# Tuning a minibinder against D-ribose pyranase

The target is D-ribose pyranase from Geobacillus kaustophilus.

Target sequence: MKKSGILNKELNTLLASLGHTDTIVIADCGLPIPNEQARIDLSLVKGFPPFLSVLDAVVDELEIEAIVLAEEIKDQNPDLYESIRARMGGVPVQFVPHEQFKAMTKQAKAVIRTGEATPYANIILRSGVSFSSKDF

Starting binder: GIPLTEMSDEEIQELARFTKDFAVKQYGFPEEGLEEEIRQALLRRRAAGMTVSMQTWKNKNGNFMLFLAFRN

Predicted complex (target, then binder):
């Protein structure tokens, strides 16, 4: 089997193409994705890859100014919610009902589908500006 | 990406085994039946005419991660 690096190139190309305020979605295995919307489908089998593993890869490469989560995650998947907050630090969070969340995903530049099978494991990430140490 | 239709059954089996080993070691998935489950998932995607790409990287905790990305 050849190790190609093609996923990194596709993901890095997507992330590099994001302008300030563009959004992407990291989705569980069940989130509906419109046919016309760009997607990076990482789902293979139930649970693989986990949502947090994909989130970690993305946040290493993207400055994030805000996120959106479904309101339902707080009660229905509190451990995942806490893990997301630990990774996001002080990044502002907007909570919306899941039906509104699904409507908002239509505005995203792409959806990254994971194998995550726990409920409401979806996040909209809004791209921010890079900070530079030269600015301080 | 590699069209899955260009992969032999043996290559599909090898990819399934490699991915299963990774999932067991890194994510603690139960090993029983997992290679066959992954093989069947790859065969379904081959039947759909999809391409696959593979990537590993090291996350911030020092663990290697693997994704298989699929595209029509």
């Amino acid at each position: 089997m050849k190790k190609s690096g093609i996923l990194n190139k596709e993901l890095n190309t997507l992330l590099a193409s994001l302008g300030h305020t563009d959004t992407i979605v990291i989705a569980d295995c069940g989130l509906p994705i419109p046919n016309e919307q760009a997607r990076i489908d990482l789902s293979l089998v139930k649970g693989f890859p986990p949502f947090l593993s994909v989130l970690d890869a993305v946040v290493d490469e993207l400055e994030i100014e805000a996120i959106v989560l479904a309101e339902e995650i707080k009660d229905q998947n509190p451990d995942l919610y806490e893990s997301i907050r630990a990774r996001m630090g002080g990044v502002p969070v907007q909570f919306v009902p899941h039906e509104q969340f699904k409507a908002m995903t239509k505005q995203a530049k792409a959806v990254i589908r994971t194998g995550e099978a726990t409920p409401y494991a979806n996040i909209i990430l809004r791209s921010g500006v890079s900070f530079s140490s030269k600015d301080f | 990406g590699i069209p899955l239709t260009e992969m032999s059954d043996e290559e599909i089996q090898e990819l399934a085994r490699f991915t299963k080993d990774f999932a067991v070691k890194q994510y603690g998935f139960p090993e029983e039946g997992l290679e066959e489950e992954i093989r069947q998932a790859l065969l379904r995607r081959r039947a759909a005419g999809m391409t696959v790409s593979m990537q590993t990287w090291k996350n911030k905790n020092g663990n290697f991660m693997l994704f298989l990305a699929f595209r029509n």

All structures here are modeled, so every effect on binding is a prediction, not a measurement.

## Leu15Gln/Ala23Ser

What do two polar swaps in the binder's first helix do? They give a poorer predicted binder than the start. Gln15 reaches target Met1, and Ser23 keeps alanine's contact with target Phe48. Elsewhere, binder Arg45 loses its salt bridge to target Asp41 and a hydrogen bond to Ser43. Neither swap can be blamed alone.

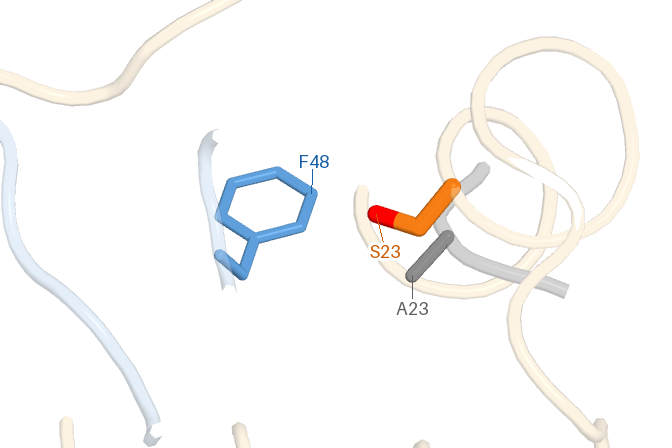
Ala23Ser beside target Phe48, with the old side chain gray, the new one orange and target residues blue. Dashes in these pictures mark polar contacts in a single prediction; only those that persist from model to model count as bonds in the text.

## Arg45Met

Can methionine replace arginine in the second helix? The variant is a poorer predicted binder. Methionine rests against target Leu44 but gives up the Asp41 salt bridge and the hydrogen bonds to Ser43, suggesting that polar bonding matters here.

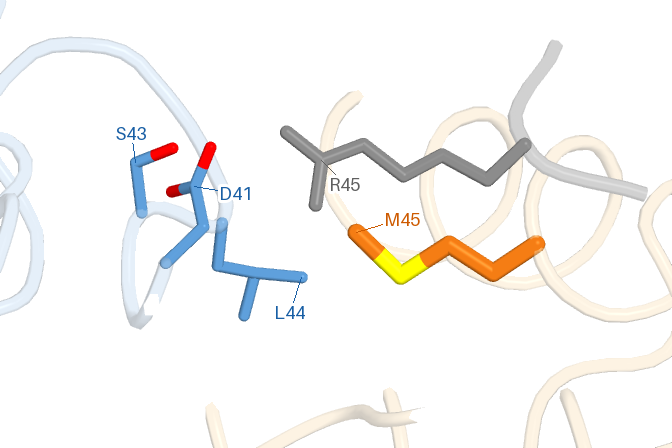
Arg45Met with target Asp41, Ser43 and Leu44.

## Phe22Met

Does this first-helix position need a ring? Predicted binding is about the same, so the starting design stays. Methionine loses phenylalanine's contact with target Phe48, which therefore seems dispensable.

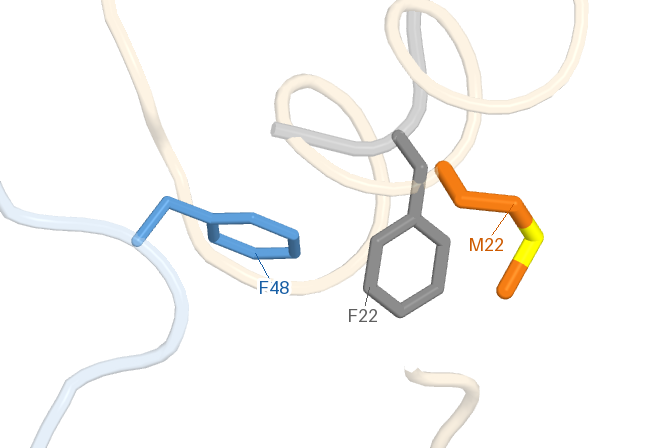
Phe22Met with target Phe48.

## Gln55Ser/Phe70Trp

What happens when a first-strand side chain shrinks and a second-strand ring grows? This is a better predicted binder and becomes the best design so far. Trp70 keeps the backbone pairing with target Asp41 and the Leu44 contact, adds packing against Asp41 and Leu42, and hydrogen-bonds to the Ser43 backbone. Ser55 largely withdraws from target Leu7 and Asn8, and binder Arg45 loses its salt bridge. Tryptophan's broad ring and NH donor plausibly help, though neither swap is tested alone.

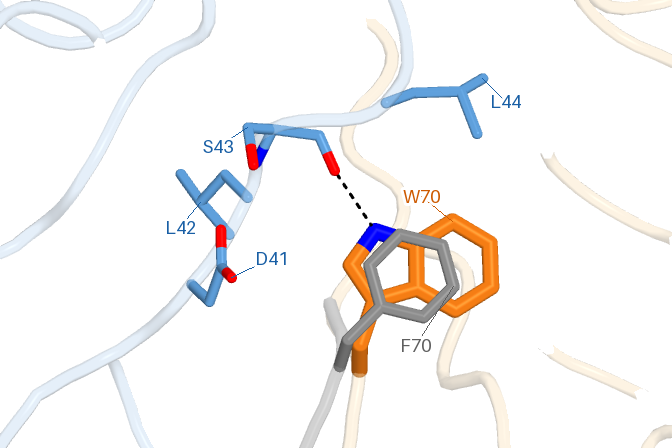
Phe70Trp with target Asp41, Leu42, Ser43 and Leu44.

## Arg45Leu/Trp70Tyr

How do leucine and tyrosine suit this same patch? They make a poorer predicted binder than the best design so far. Both positions lose their hydrogen bonds to the target's Ser43 backbone, a possible cause. Leu45 only grazes target Leu44, and Tyr70 stops packing against Asp41, although the backbone pairing survives.

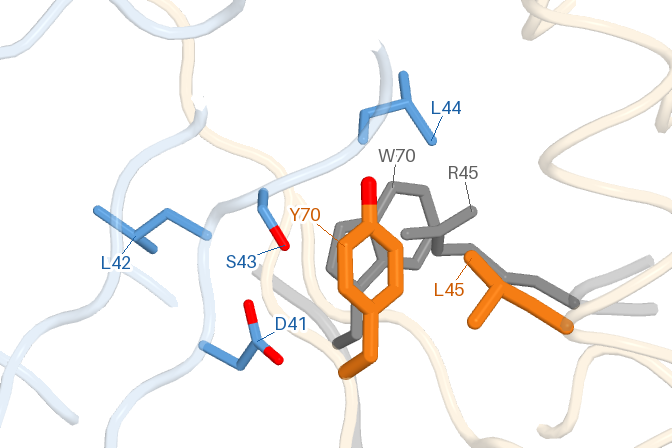
Arg45Leu/Trp70Tyr with target Asp41, Leu42, Ser43 and Leu44.

## Phe29Tyr/Trp70Tyr

What if Tyr70 comes with a tyrosine in the binder's loop instead? The result is a far poorer predicted binder. Tyr29 adds hydrogen bonds to the backbone of target Gly47 and Phe48, but Tyr70 loses tryptophan's Ser43 bond and its packing against Asp41 and Leu42. Removing tryptophan may be costly, though Tyr29 could share the blame.

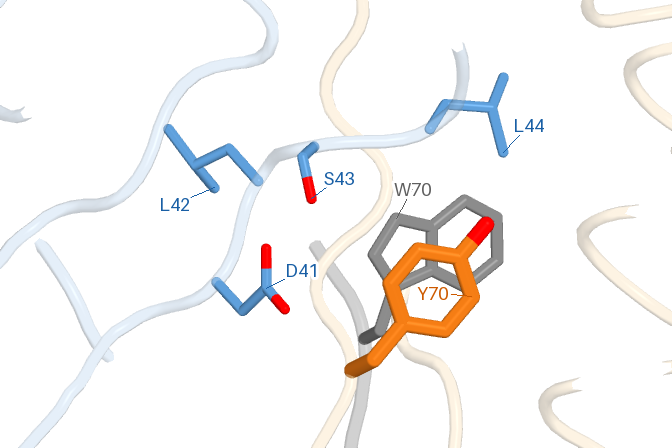
Trp70Tyr with target Asp41, Leu42, Ser43 and Leu44.

## Asn59Tyr

How does a ring fare at this first-strand position? It yields a poorer predicted binder. Asparagine only skims target Asp56 and Asp60, whereas tyrosine lies against Ser53, Asp56 and Ala57 and hydrogen-bonds to the Ser53 backbone. These added contacts do not explain the decline.

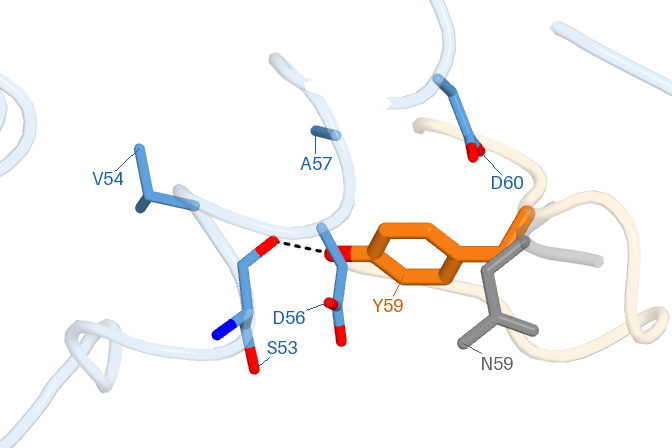
Asn59Tyr with target Ser53, Asp56, Ala57 and Asp60.

## Ala69His

Does a larger side chain on the second strand matter? Predicted binding is essentially unchanged, and Ala69 stays. Histidine turns faint contacts into packing against target Glu10, Ile40 and Leu42, with no evident benefit.

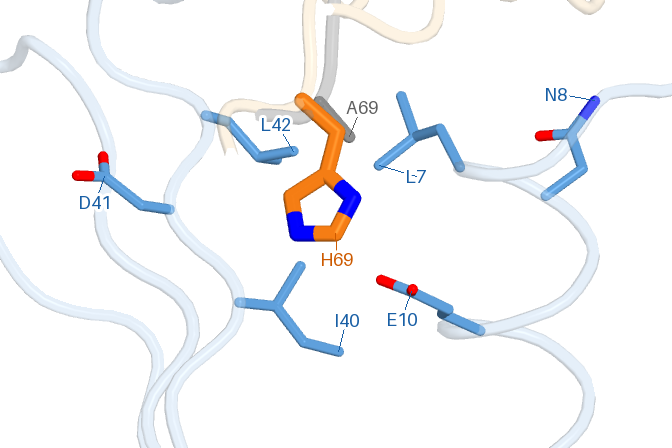
Ala69His with target Glu10, Ile40 and Leu42.

## Phe22Gln/Tyr27His/Lys60Glu

What comes of two polar helix swaps and a charge reversal in a loop? The variant is a comparable predicted binder and is not kept. Gln22 settles against target Phe48, while His27 retains the Phe48 and Pro50 contacts and hydrogen-bonds to Ser53. Glu60 loses lysine's contact with target Asp60. Gains and losses may cancel.

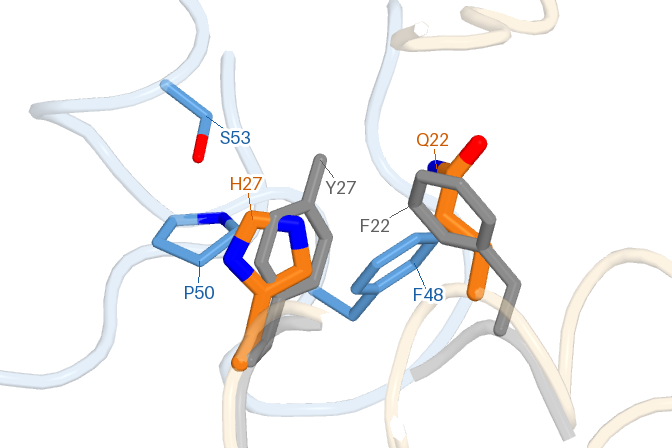
Phe22Gln/Tyr27His with target Phe48, Pro50 and Ser53.

## Met54Gln/Lys58Gln/Phe67Tyr

How do the binder's strands take two glutamines and a tyrosine? The combination is a poorer predicted binder. Positions 54 and 58 have little target contact before or after. Tyr67 gains hydrogen bonds to target Ser53 but loses phenylalanine's contact with Ala57. A hydroxyl may be unwelcome in this mostly nonpolar patch, though that swap is not isolated.

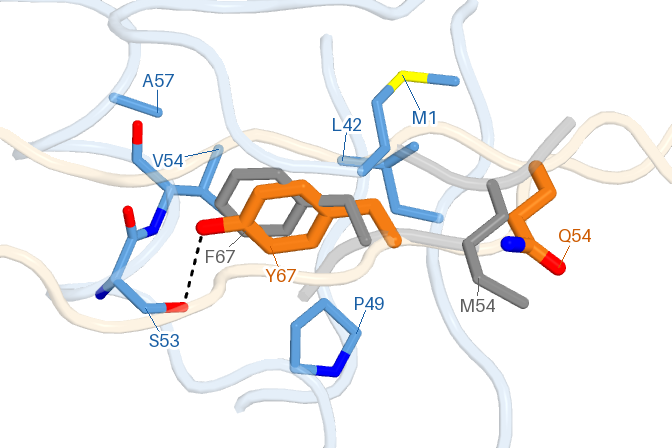
Met54Gln/Phe67Tyr with target Met1, Leu42, Pro49, Ser53, Val54 and Ala57.

## Asn59Trp

Would tryptophan suit position 59? It too gives a poorer predicted binder. It finds no lasting target contact, and nearby binder Trp57 trades target Asp60 for Leu11. Given the tyrosine result, bulky rings seem ill suited here.

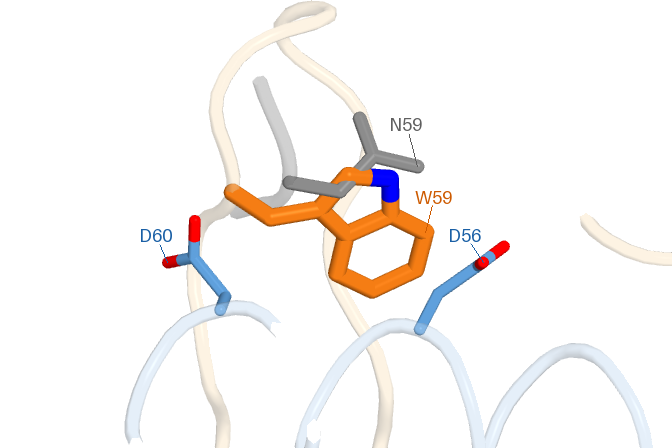
Asn59Trp with target Asp56 and Asp60.

## Phe29His/Trp57Ile/Trp70His

What follows when three aromatic side chains shrink? A poorer predicted binder results. His29 exchanges packing against target Gly47 and Phe48 for a hydrogen bond to the Lys46 backbone. Ile57 leaves target Gly5 and Asp60 and only brushes Ala57, while His70 has no stable contact. Lost packing is a likely cause, but cannot be assigned to one swap.

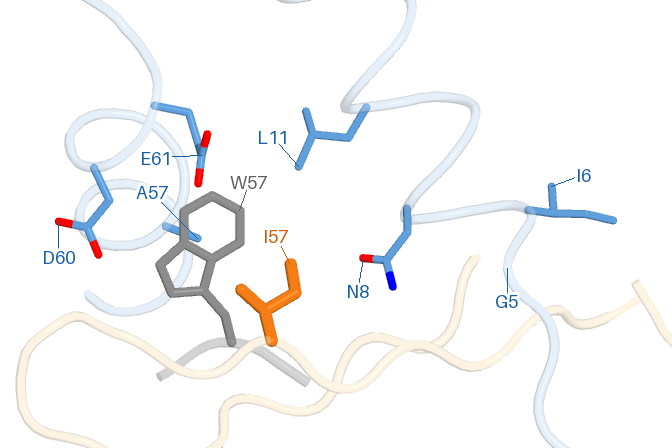
Trp57Ile with target Gly5, Ala57 and Asp60.

## Ala41Ile/Ala69Gly

What if one alanine grows and another shrinks? Predicted binding holds level, and neither swap is kept. From the second helix, Ile41 presses more fully on target Leu44 and Val45, but binder Ile38 loses Val45, perhaps offsetting that. Gly69, like alanine, hardly meets the target.

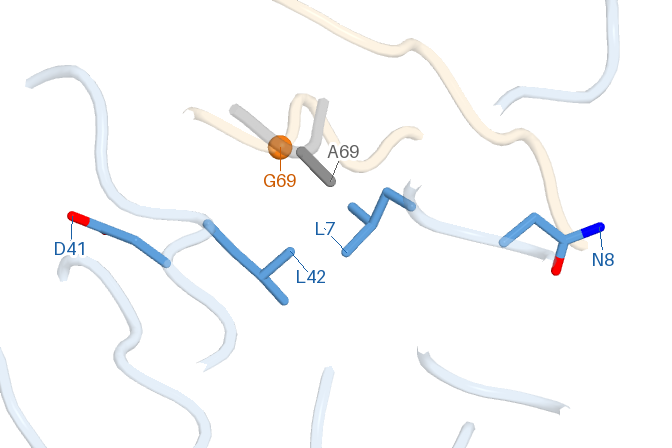
Ala69Gly with target Asn8, Asp41 and Leu42.

## Phe29Trp/Thr56Ser

How does a larger loop ring combine with a smaller strand residue? Together they make a poorer predicted binder. Trp29 adds target Pro50 to its Gly47 and Phe48 contacts, and Ser56 gains backbone pairing with target Leu7. However, binder Thr19 loses Phe48 and binder Tyr27 loses Pro50, so tryptophan may be displacing its neighbors.

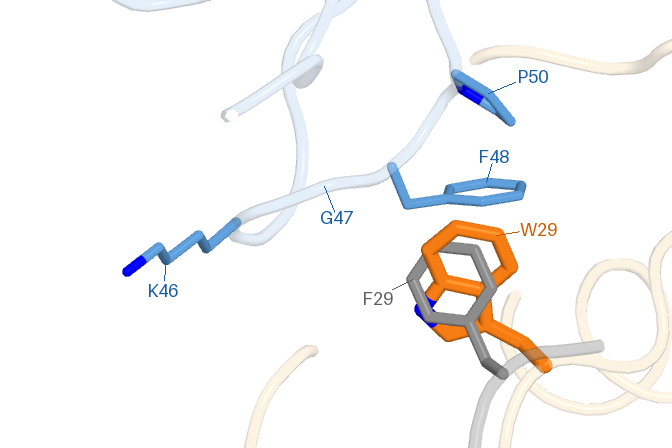
Phe29Trp with target Gly47, Phe48 and Pro50.

## Ser55Thr

Does one added methyl group on the first strand matter? It produces a better predicted binder, now the best design so far. Serine only skims target Leu7 and Asn8, while threonine sits against Leu7. That nonpolar contact and threonine's preference for strands may outweigh the contacts lost elsewhere.

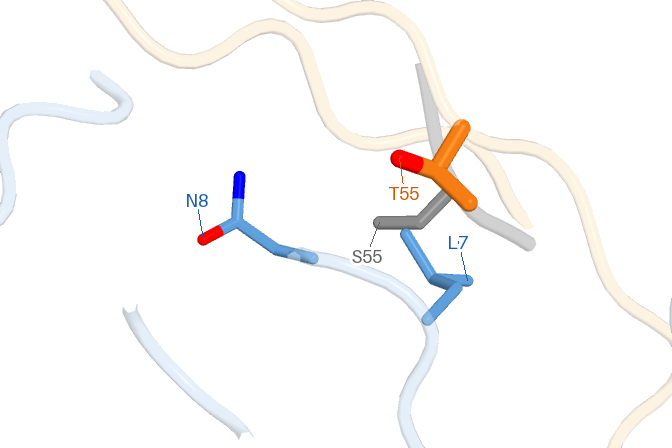
Ser55Thr with target Leu7 and Asn8.

## Trp57Tyr/Leu66Tyr/Arg71Tyr

What do three tyrosines across the strands do? The variant is a better predicted binder, and all three carry forward. Position 57 shifts from target Ala57 to Gly5 and Ile6. Tyr66 lies against target Phe48, which leucine scarcely reaches. Tyr71 replaces a salt bridge to target Glu10 with a hydrogen bond and packing. Broader ring contact may explain the gain, but no single swap can claim it.

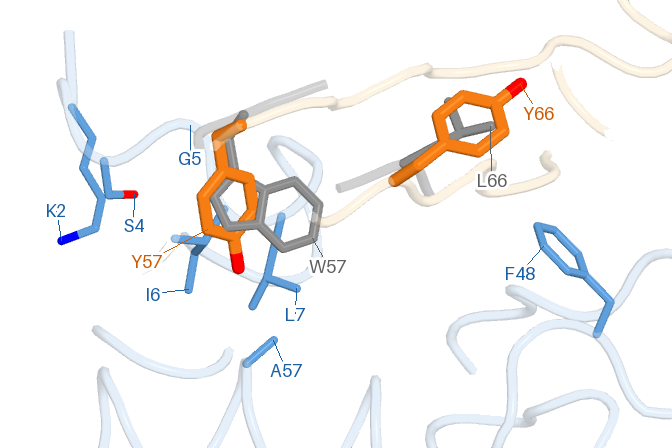
Trp57Tyr/Leu66Tyr with target Gly5, Ile6, Phe48 and Ala57.

## Phe67Val

Can a smaller hydrophobic residue serve on the second strand? This is a far poorer predicted binder. Phenylalanine spans target Leu7, Pro49, Ser53, Val54 and Ala57, whereas valine meets only Leu42, probably leaving the patch underfilled.

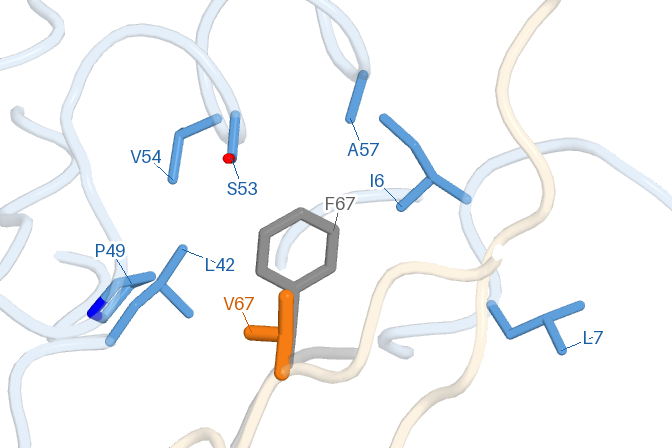
Phe67Val with target Leu7, Leu42, Pro49, Ser53, Val54 and Ala57.

## The final design and what the target wants

The best design overall carries Gln55Thr/Trp57Tyr/Leu66Tyr/Phe70Trp/Arg71Tyr. It is a far better predicted binder than the start, with a confidently modeled interface.

Final binder: GIPLTEMSDEEIQELARFTKDFAVKQYGFPEEGLEEEIRQALLRRRAAGMTVSMTTYKNKNGNFMYFLAWYN

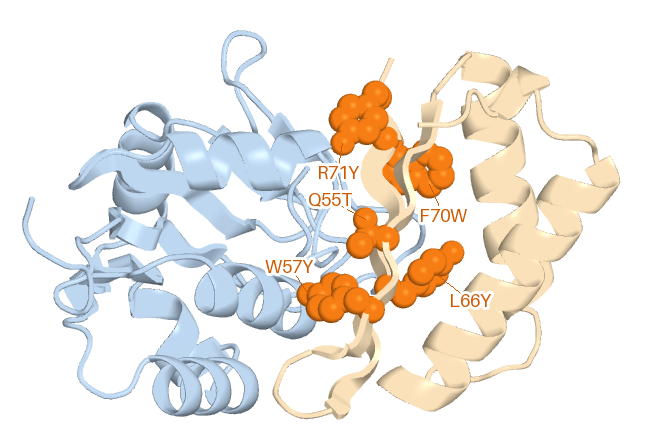
The final complex, with the target pale blue, the binder pale orange and side chains that differ from the start as orange spheres.

The predictions favor an aromatic second strand. Binder Phe67 fills the patch around target Pro49, Val54 and Ala57, while Trp70 covers the target's Asp41 to Leu44 stretch. Both Trp70 and binder Arg45 donate hydrogen bonds to the target's Ser43 backbone. Threonine suits position 55, beside target Leu7, and tyrosines at 57, 66 and 71 are favored as a group. Binder Tyr27, Phe29 and Tyr66 gather around target Phe48, while positions 22 and 69 appear tolerant.

The predictions argue against valine at 67, nonpolar replacements for Arg45 and bulky rings at 59. Replacing Phe29 or Trp70 also fares poorly, though only combined swaps test this. Extra contacts alone do not reliably make a better predicted binder.